# Reading a minibinder interface on a RelE/StbE toxin

The target is a type II toxin-antitoxin mRNA interferase toxin of the RelE/StbE family, from a Candidatus Bathyarchaeota archaeon.

Target sequence: MWRIIITTTFKQRYKQLNGTLIERVDEATRTLTEAENPLRLGEPKKGRLRGAYGYPISRACRILYTLDWDEQTIHLLRVCAHKQVYR

Starting minibinder, 87 residues: MSDREKAEIMIKLLEEMIEIVRKAGEKEAEKELEELKRVTEEKGRVHEGVAVESYLIMEDLYNNSGDEEAKAAAKRMIEKVDEFRKN

Modelled complex:
């Protein structure tokens, strides 16, 4: 079971989501924390975001996260981040 | 370059970022960056998540600040982190 740390920006964007997306994010977070290797569940990012992974919520919405194996902690960095910034 | 030498460089970059956000009045960003600095000092190495989160905080400042000086400083820090990670 992984611990979760969220960034301030993640928290702010999460509060702005509609109820359907909130439910999907909550389920995704649970899935990530219960996985043996949460990195297998996401897509690796490239370029300036290398080291981070994207977990799909919908076609337009993803959770951007990193993993700290030493602390057994998942850092949730952003939700619903757009793709052009990540190239 | 050793892990400790990379950590010292990242710590100095984080100190610059902290001053930038402090002057801009971004209290939550300041707190998040202080935590990244503390973790980097404690571990003596740069975790990919530290670099990614610091980049995202600067990107948010660049995109959202109404202070031209803060935006210019954030852009410079984004470039410095990018250059640091190439080595």
């Amino acid at each position: 079971m992984w611990r979760i740390i969220i960034t301030t920006t993640f928290k702010q964007r999460y509060k702005q989501l509609n109820g359907t997306l909130i439910e999907r994010v909550d389920e995704a977070t649970r899935t990530l924390t219960e996985a043996e290797n949460p990195l297998r569940l996401g897509e690796p990012k490239k370029g300036r975001l290398r080291g981070a992974y994207g977990y799909p919520i919908s076609r337009a919405c993803r959770i951007l996260y990193t993993l700290d194996w030493d602390e057994q902690t998942i850092h949730l960095l952003r939700v619903c981040a757009h793709k052009q910034v990540y190239r | 370059m050793s892990d400790r030498e990379k950590a010292e460089i990242m710590i100095k970059l984080l100190e610059e970022m902290i001053e930038i956000v402090r002057k801009a009045g971004e209290k939550e960003a300041e707190k998040e960056l202080e935590e990244l600095k503390r973790v980097t000092e404690e571990k003596g190495r740069v975790h990919e998540g530290v670099a990614v989160e610091s980049y995202l905080i600067m990107e948010d400042l660049y995109n959202n600040s109404g202070d031209e000086e803060a935006k210019a400083a954030a852009k410079r820090m984004i470039e410095k982190v990018d250059e640091f990670r190439k080595n």

The site on the target spans strand residues such as Thr66, Asp68, His75, Leu77 and Arg78, a loop from Arg48 to Gly51, the acidic loop residues Asp70 and Glu71, and a threonine patch from Thr7 to Thr9. All structures and binding outcomes here come from a model, and none has been measured. Each design mutates the binder and is compared with the current lead, which is initially the starting sequence.

## Design 1

Binder Tyr55, in helix 3, rests against target Arg48. Binder Arg85, in helix 4, hydrogen-bonds to the backbone of target Arg48 and Arg50. What happens with Y55E and R85Y?

Predicted binding is far weaker. The model cannot place this binder reliably, so its new contacts are unknown. Both mutations alter residues facing the same target loop, and either could be responsible.

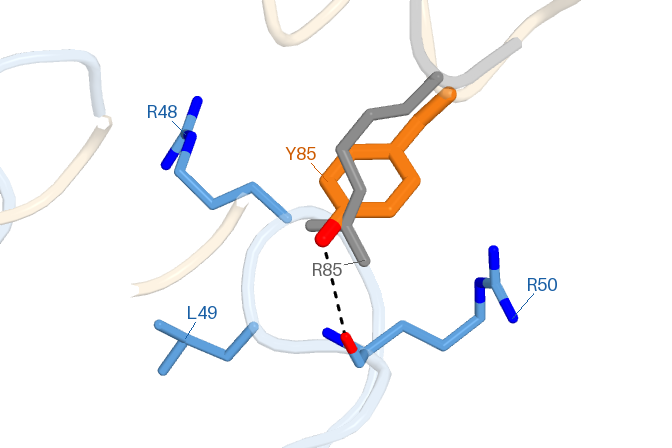
R85Y beside target Arg48, Leu49 and Arg50, with the old side chain in gray, the new one in orange and the target's residues in blue. In every panel, a dashed line is a polar contact in that particular model; the text counts only contacts that most of the models share.

## Design 2

Binder Glu32, in helix 2, hydrogen-bonds to the side chain and backbone of target Thr8, while binder Tyr55 lies against target Arg48. How does E32D with Y55R fare?

It comes out behind in the prediction. Asp32 keeps the bonds to Thr8, but Arg55 puts a positive charge beside target Arg48, which trades its salt bridge with binder Asp82 for one with binder Glu59. Repulsion is a plausible cost, although the shorter acid may also contribute.

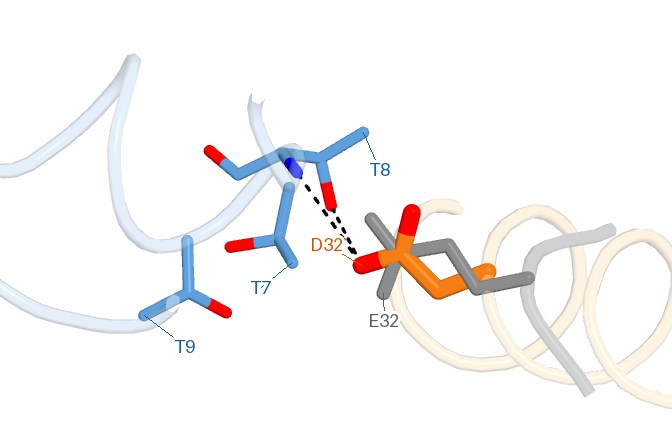
E32D beside target Thr7, Thr8 and Thr9.

## Design 3

Binder His47, in a loop, touches target Asp68 and hydrogen-bonds to the backbone of target Leu67. Binder Glu53, in helix 3, meets target Thr7. What do H47S and E53Y do?

Predicted binding weakens. Tyr53 reaches target Leu77 as well as Thr7, but Ser47 makes no lasting contact. Serine may be too small to span the gap, and losing the acid at 53 could matter too.

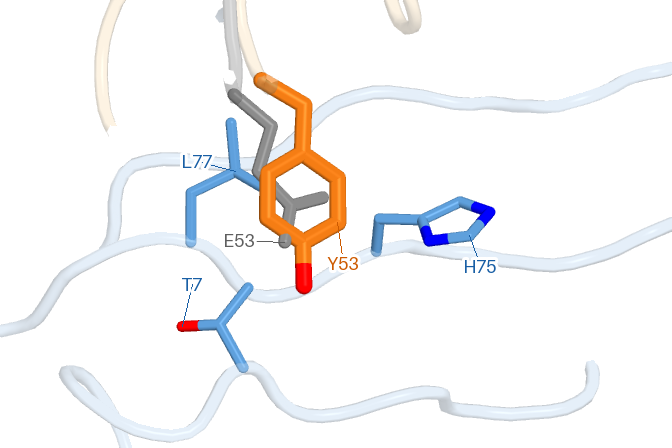
E53Y with target Thr7, His75 and Leu77.

## Design 4

Binder Asp60, in helix 3, forms a salt bridge with target Arg78, and binder Ile78, in helix 4, only grazes target Arg48. Where do D60T and I78Y leave the design?

The prediction is about level with the current lead, which stays. Thr60 hydrogen-bonds to target Arg78, and Tyr78 settles against target Arg48, which loses its bonds to binder Asp82 and Arg85. Gains and losses may cancel.

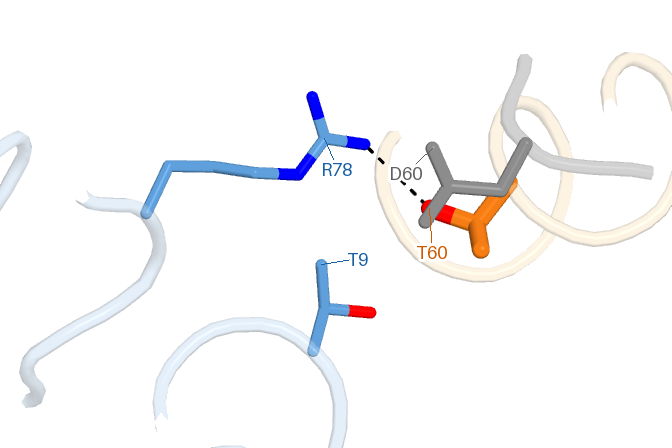
D60T near target Thr9 and Arg78.

## Design 5

Binder Lys43, in helix 2, pairs with target Asp68, and binder Arg85 holds the backbone of the target's Arg48 loop. What follows from K43G and R85V?

The design falls behind in the prediction. Neither new residue keeps hold of the target. Glycine cannot form the salt bridge and valine has no side-chain hydrogen-bond donor, so both losses may count.

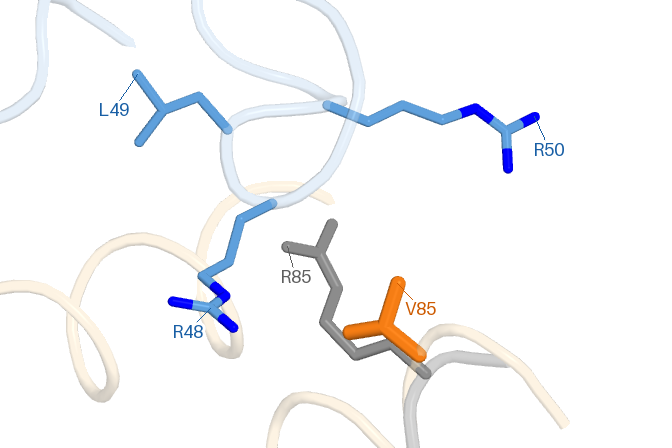
R85V opposite target Arg48, Leu49 and Arg50.

## Design 6

Binder Arg85 bonds to the target's loop backbone but also sits near the like charge of target Arg50. What is the effect of R85L alone?

Predicted binding is weaker, and Leu85 has no stable contact with the target. This single mutation shows that the model prefers arginine here, probably because its reach and hydrogen bonds outweigh the repulsion.

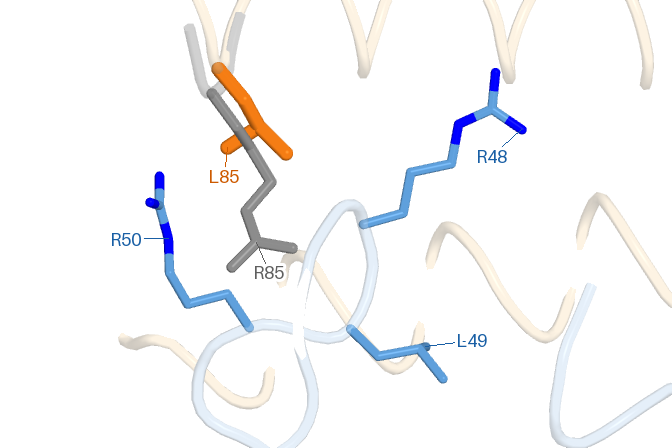
R85L opposite target Arg48, Leu49 and Arg50.

## Design 7

Binder Glu48, in helix 3, lies against target Gly51. How does E48I compare?

It comes out ahead in the prediction and becomes the current lead. Ile48 keeps the contact with Gly51 and adds target Thr66, while binder Glu53 gains a salt bridge to target Arg78. A branched nonpolar side chain probably suits this uncharged patch better than an acid with no charged partner.

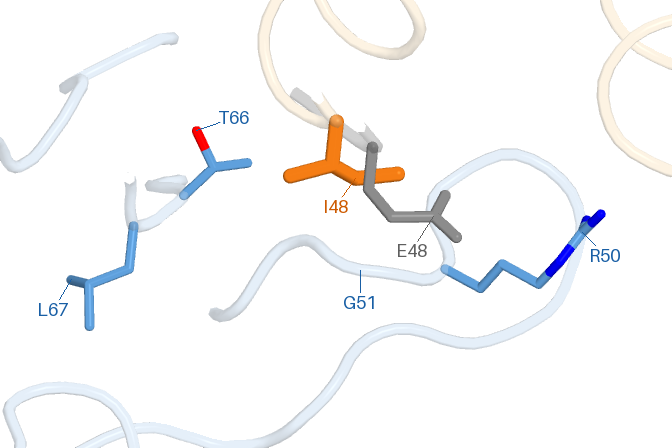
E48I among target Arg50, Gly51, Thr66 and Leu67.

## Design 8

Binder His47 still meets target Leu67 and Asp68, and binder Glu53 now bridges to target Arg78 while touching Thr7. What do H47T and E53M bring?

They bring weaker predicted binding. Thr47 hardly reaches Asp68. Met53 touches target Thr7, Thr9 and Leu77 but cannot form the salt bridge, so the wider nonpolar contact apparently fails to cover the losses at these positions.

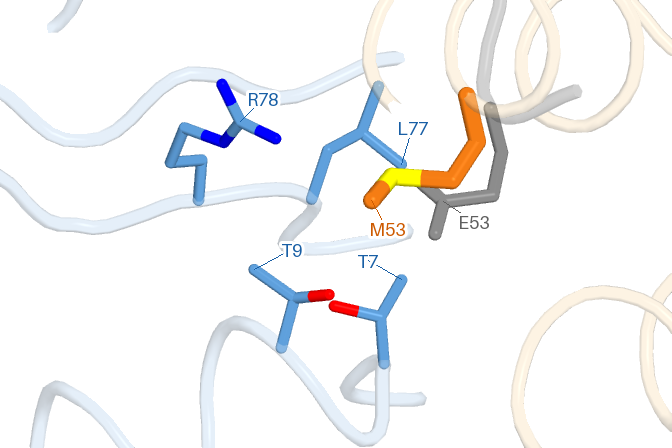
E53M among target Thr7, Thr9, Leu77 and Arg78.

## Design 9

Binder Leu56, in helix 3, nestles among target Leu49, Leu64, Leu77 and Arg78, and binder His47 sits against target Asp68. How does H47S with L56M turn out?

The prediction puts it behind the current lead. Ser47 only brushes Asp68, and Met56 exchanges target Leu77 for Tyr86. A small residue at 47 again seems to leave a gap, though flexible methionine may also fit less well than leucine.

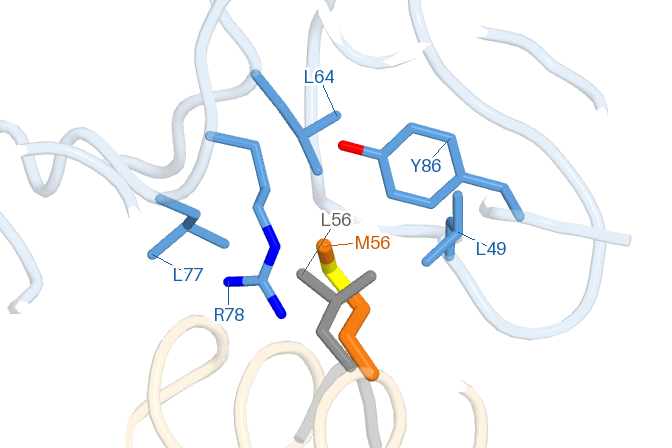
L56M among target Leu49, Leu64, Leu77, Arg78 and Tyr86.

## Design 10

In binder helix 3, Gly49 is just within reach of target Thr66, and Ile57 of target Arg78. What comes of G49A and I57V?

Predicted binding is stronger, and both mutations pass into the current lead. Ala49 sits against target His75, Val57 remains marginal, and binder Glu32 gains hydrogen bonds to target Thr9. Alanine may fill a small space and steady the helix, but its effect cannot be separated from that of Val57.

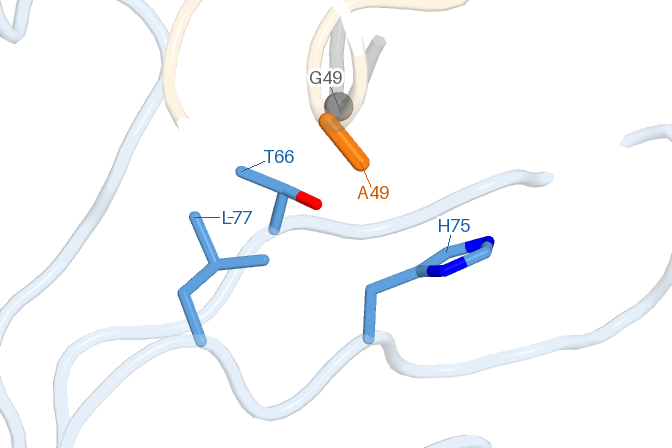
G49A near target Thr66, His75 and Leu77.

## Design 11

Binder Glu32 now touches target Thr7 and hydrogen-bonds to Thr8 and Thr9, while binder Leu56 contacts target Leu49 and Arg78. What happens with the conservative pair E32D and L56M?

The design comes out far behind in the prediction. Asp32 keeps its bonds to the threonines and Met56 adds target Leu64, although binder His47 leaves target His75 and binder Glu53 leaves target Thr7. These contacts do not readily explain so large a drop.

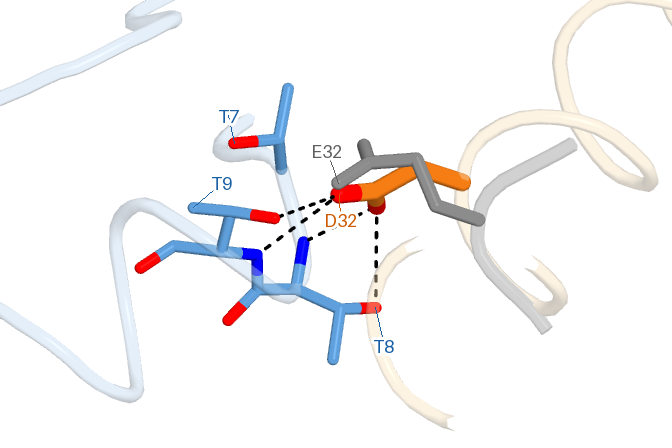
E32D beside target Thr7, Thr8 and Thr9.

## Design 12

Binder Val39, in helix 2, has no regular target partner. Binder His47 now hydrogen-bonds to target Asp68 and touches His75. How do V39E and H47L fare?

Predicted binding is far stronger, and the design takes over as the current lead. Glu39 lies against target His75 and hydrogen-bonds to it. Leu47 gives up the hydrogen bond but stays against Asp68, which suggests that bulk matters more than polarity at 47. The gain belongs to the pair.

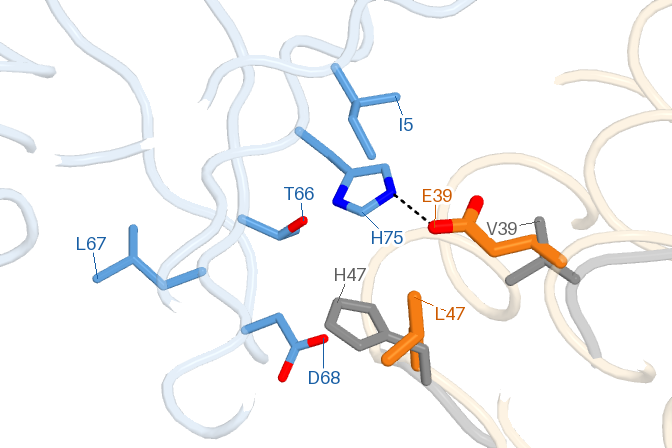
H47L and V39E with target Ile5, Thr66, Leu67, Asp68 and His75.

## Design 13

Binder Glu35, in helix 2, skims target Thr8. Binder Glu53 touches target Thr7 and Leu77 and pairs with Arg78. What is the result of E35D and E53R?

The prediction shows much weaker binding. Asp35 stays peripheral, while Arg53 hydrogen-bonds to target Thr9 and loses Leu77 and the salt bridge. Binder Glu32 also loses contacts with target Thr7 and Thr8. Reversing the charge near target Arg78 is the likelier cause.

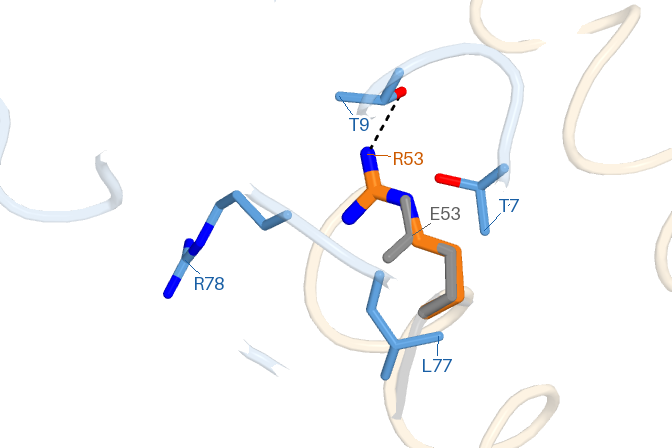
E53R among target Thr7, Thr9, Leu77 and Arg78.

## Design 14

Binder Lys86, at the end of helix 4, makes only glancing contact with target Arg50. What does K86M do?

Predicted binding is essentially unchanged, so the current lead keeps its lysine. Met86 is just as loosely engaged, and the position probably lies too far out for its charge to matter.

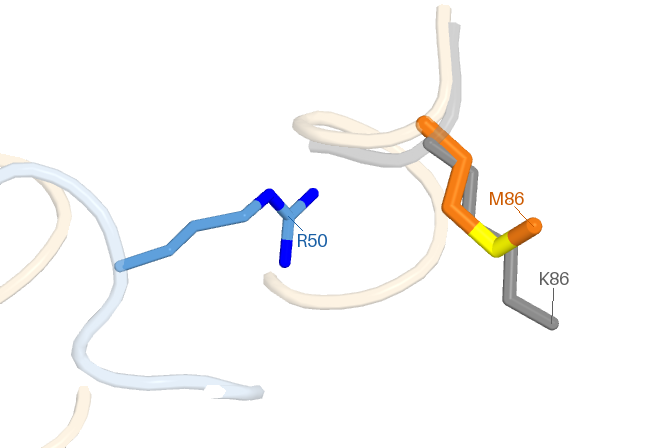
K86M near target Arg50.

## Design 15

Binder Ala49 rests on target His75, and binder Tyr55 covers target Arg48 and Leu49. How does A49S with Y55H compare?

The two designs are about even in the prediction, and neither mutation is kept. Ser49 hydrogen-bonds to His75 as binder Glu39 loses it, perhaps an equal exchange. His55 lets go of Leu49 but keeps a ring against Arg48, which may be enough.

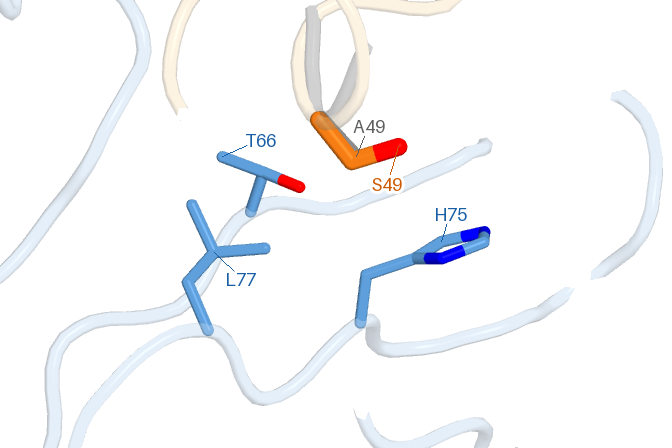
A49S near target Thr66, His75 and Leu77.

## Design 16

Binder Glu39 touches and hydrogen-bonds to target His75. What happens when E39Q removes its charge?

The prediction hardly moves, and Glu39 stays. Gln39 only grazes target Ile5 and His75, while binder Lys43 gains a salt bridge to target Glu71. The charge and hydrogen bond at 39 therefore seem dispensable. This hints that Leu47 matters in design 12, but does not prove it, since glutamine may also improve on valine.

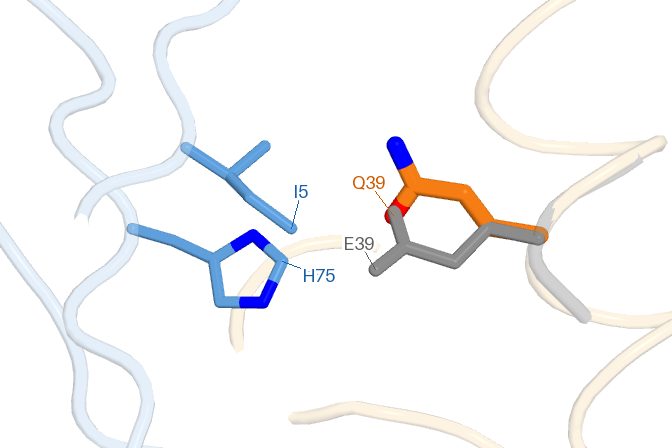
E39Q near target Ile5 and His75.

## Design 17

Binder Glu32 hydrogen-bonds into the target's threonine patch, and binder Glu35 lies at its edge, by Thr8. Where do E32M and E35T lead?

This design trails the current lead in predicted binding. Met32 only brushes target Thr8 and Thr9, and Thr35 is out of contact. Methionine cannot replace a carboxylate as a partner for backbone amides and hydroxyls, which probably accounts for much of the loss.

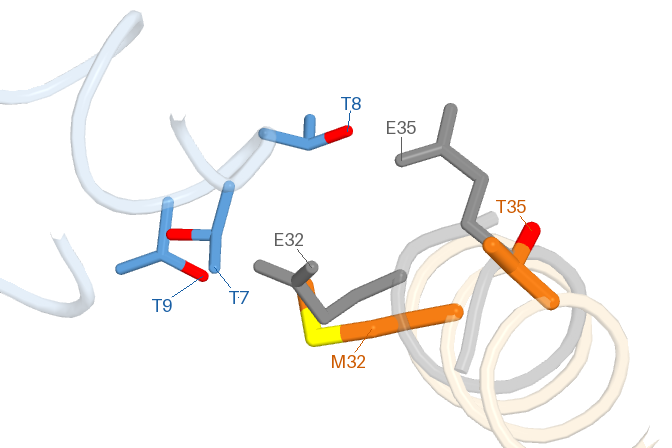
E32M and E35T beside target Thr7, Thr8 and Thr9.

## Design 18

In binder helix 3, Glu59 lightly touches target Val85, and Asp60 pairs with target Arg78. What follows from E59V and D60K?

Predicted binding is far weaker. The binder shifts on the target, neither new residue holds a contact, and binder Glu32 loses part of its grip on the threonines. Removing acids and adding a lysine near target Arg78 plausibly turns attraction into repulsion.

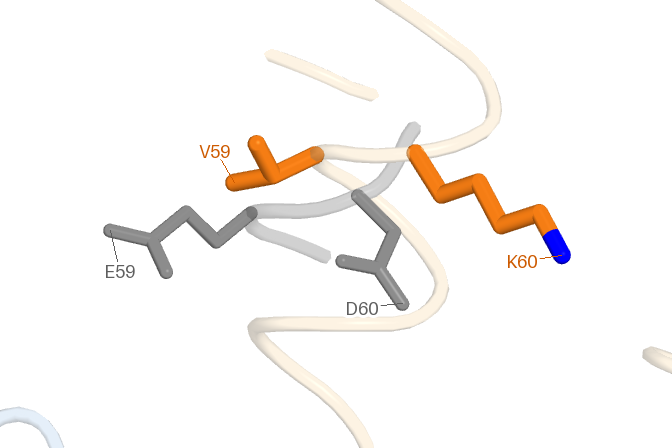
D60K and E59V, with the old binder laid onto the new pose and no target residue close enough to draw.

## Design 19

Binder Arg45, in a loop, forms salt bridges with target Asp68 and Asp70, and binder Asp60 with target Arg78. How do R45N and D60T turn out?

The design comes out behind in the prediction. Asn45 loses the target and Thr60 scarcely reaches Arg78, although binder Lys43 picks up target Asp68 and Glu71. Since D60T was tolerated in design 4, losing Arg45 is the likelier cause, but there the threonine kept a hydrogen bond and came with I78Y.

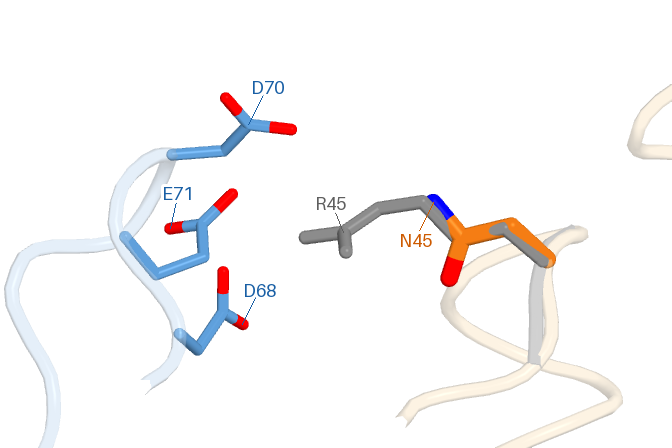
R45N near target Asp68, Asp70 and Glu71.

## The final design

Design 12 is the best overall, carrying V39E, H47L, E48I, G49A and I57V. Its predicted binding is far stronger than that of the starting design, and the model is confident in its interface.

Final sequence: MSDREKAEIMIKLLEEMIEIVRKAGEKEAEKELEELKRETEEKGRVLIAVAVESYLVMEDLYNNSGDEEAKAAAKRMIEKVDEFRKN

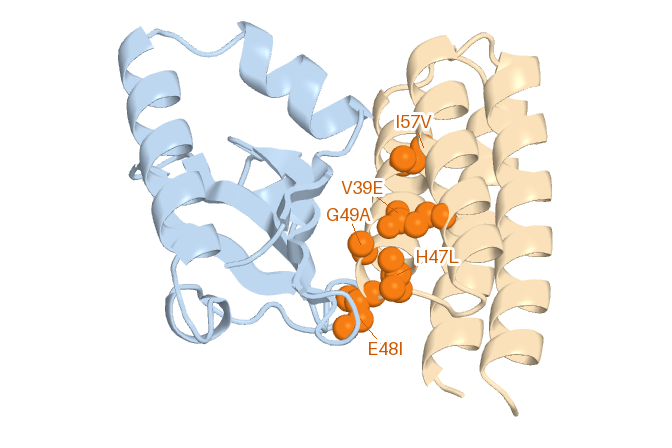
The whole final complex, with the target in pale blue, the binder in pale orange and the side chains that differ from the start as orange spheres.

## What this target wants from a binder

The predictions favor a mostly nonpolar center. Binder Ile48 covers target Gly51 and Thr66, binder Leu47 meets target Asp68, and a small residue at 49 fits against target His75. Binder Val52 and Leu56 lie against target Leu49, and an aromatic ring at 55 suits target Arg48.

Around that center, they favor well-placed charges. Binder Glu53 and Asp60 face target Arg78, binder Asp82 pairs with target Arg48, and binder Arg45 meets target Asp68 and Asp70. Binder Glu32 bonds into the threonine patch, and binder Arg85 holds the backbone of the Arg48 loop. Binder positions 39 and 86 each accept a neutral replacement of similar length.

The predictions disfavor positive residues at binder positions 53, 55 and 60, near the target's arginines. They also disfavor serine or threonine at 47, aspartate or methionine at 32, methionine at 56, and losing the arginine at 45 or 85. Only the preferences for Ile48 and Arg85 rest on single mutations; the other favored and disfavored replacements come from paired changes and are less certain.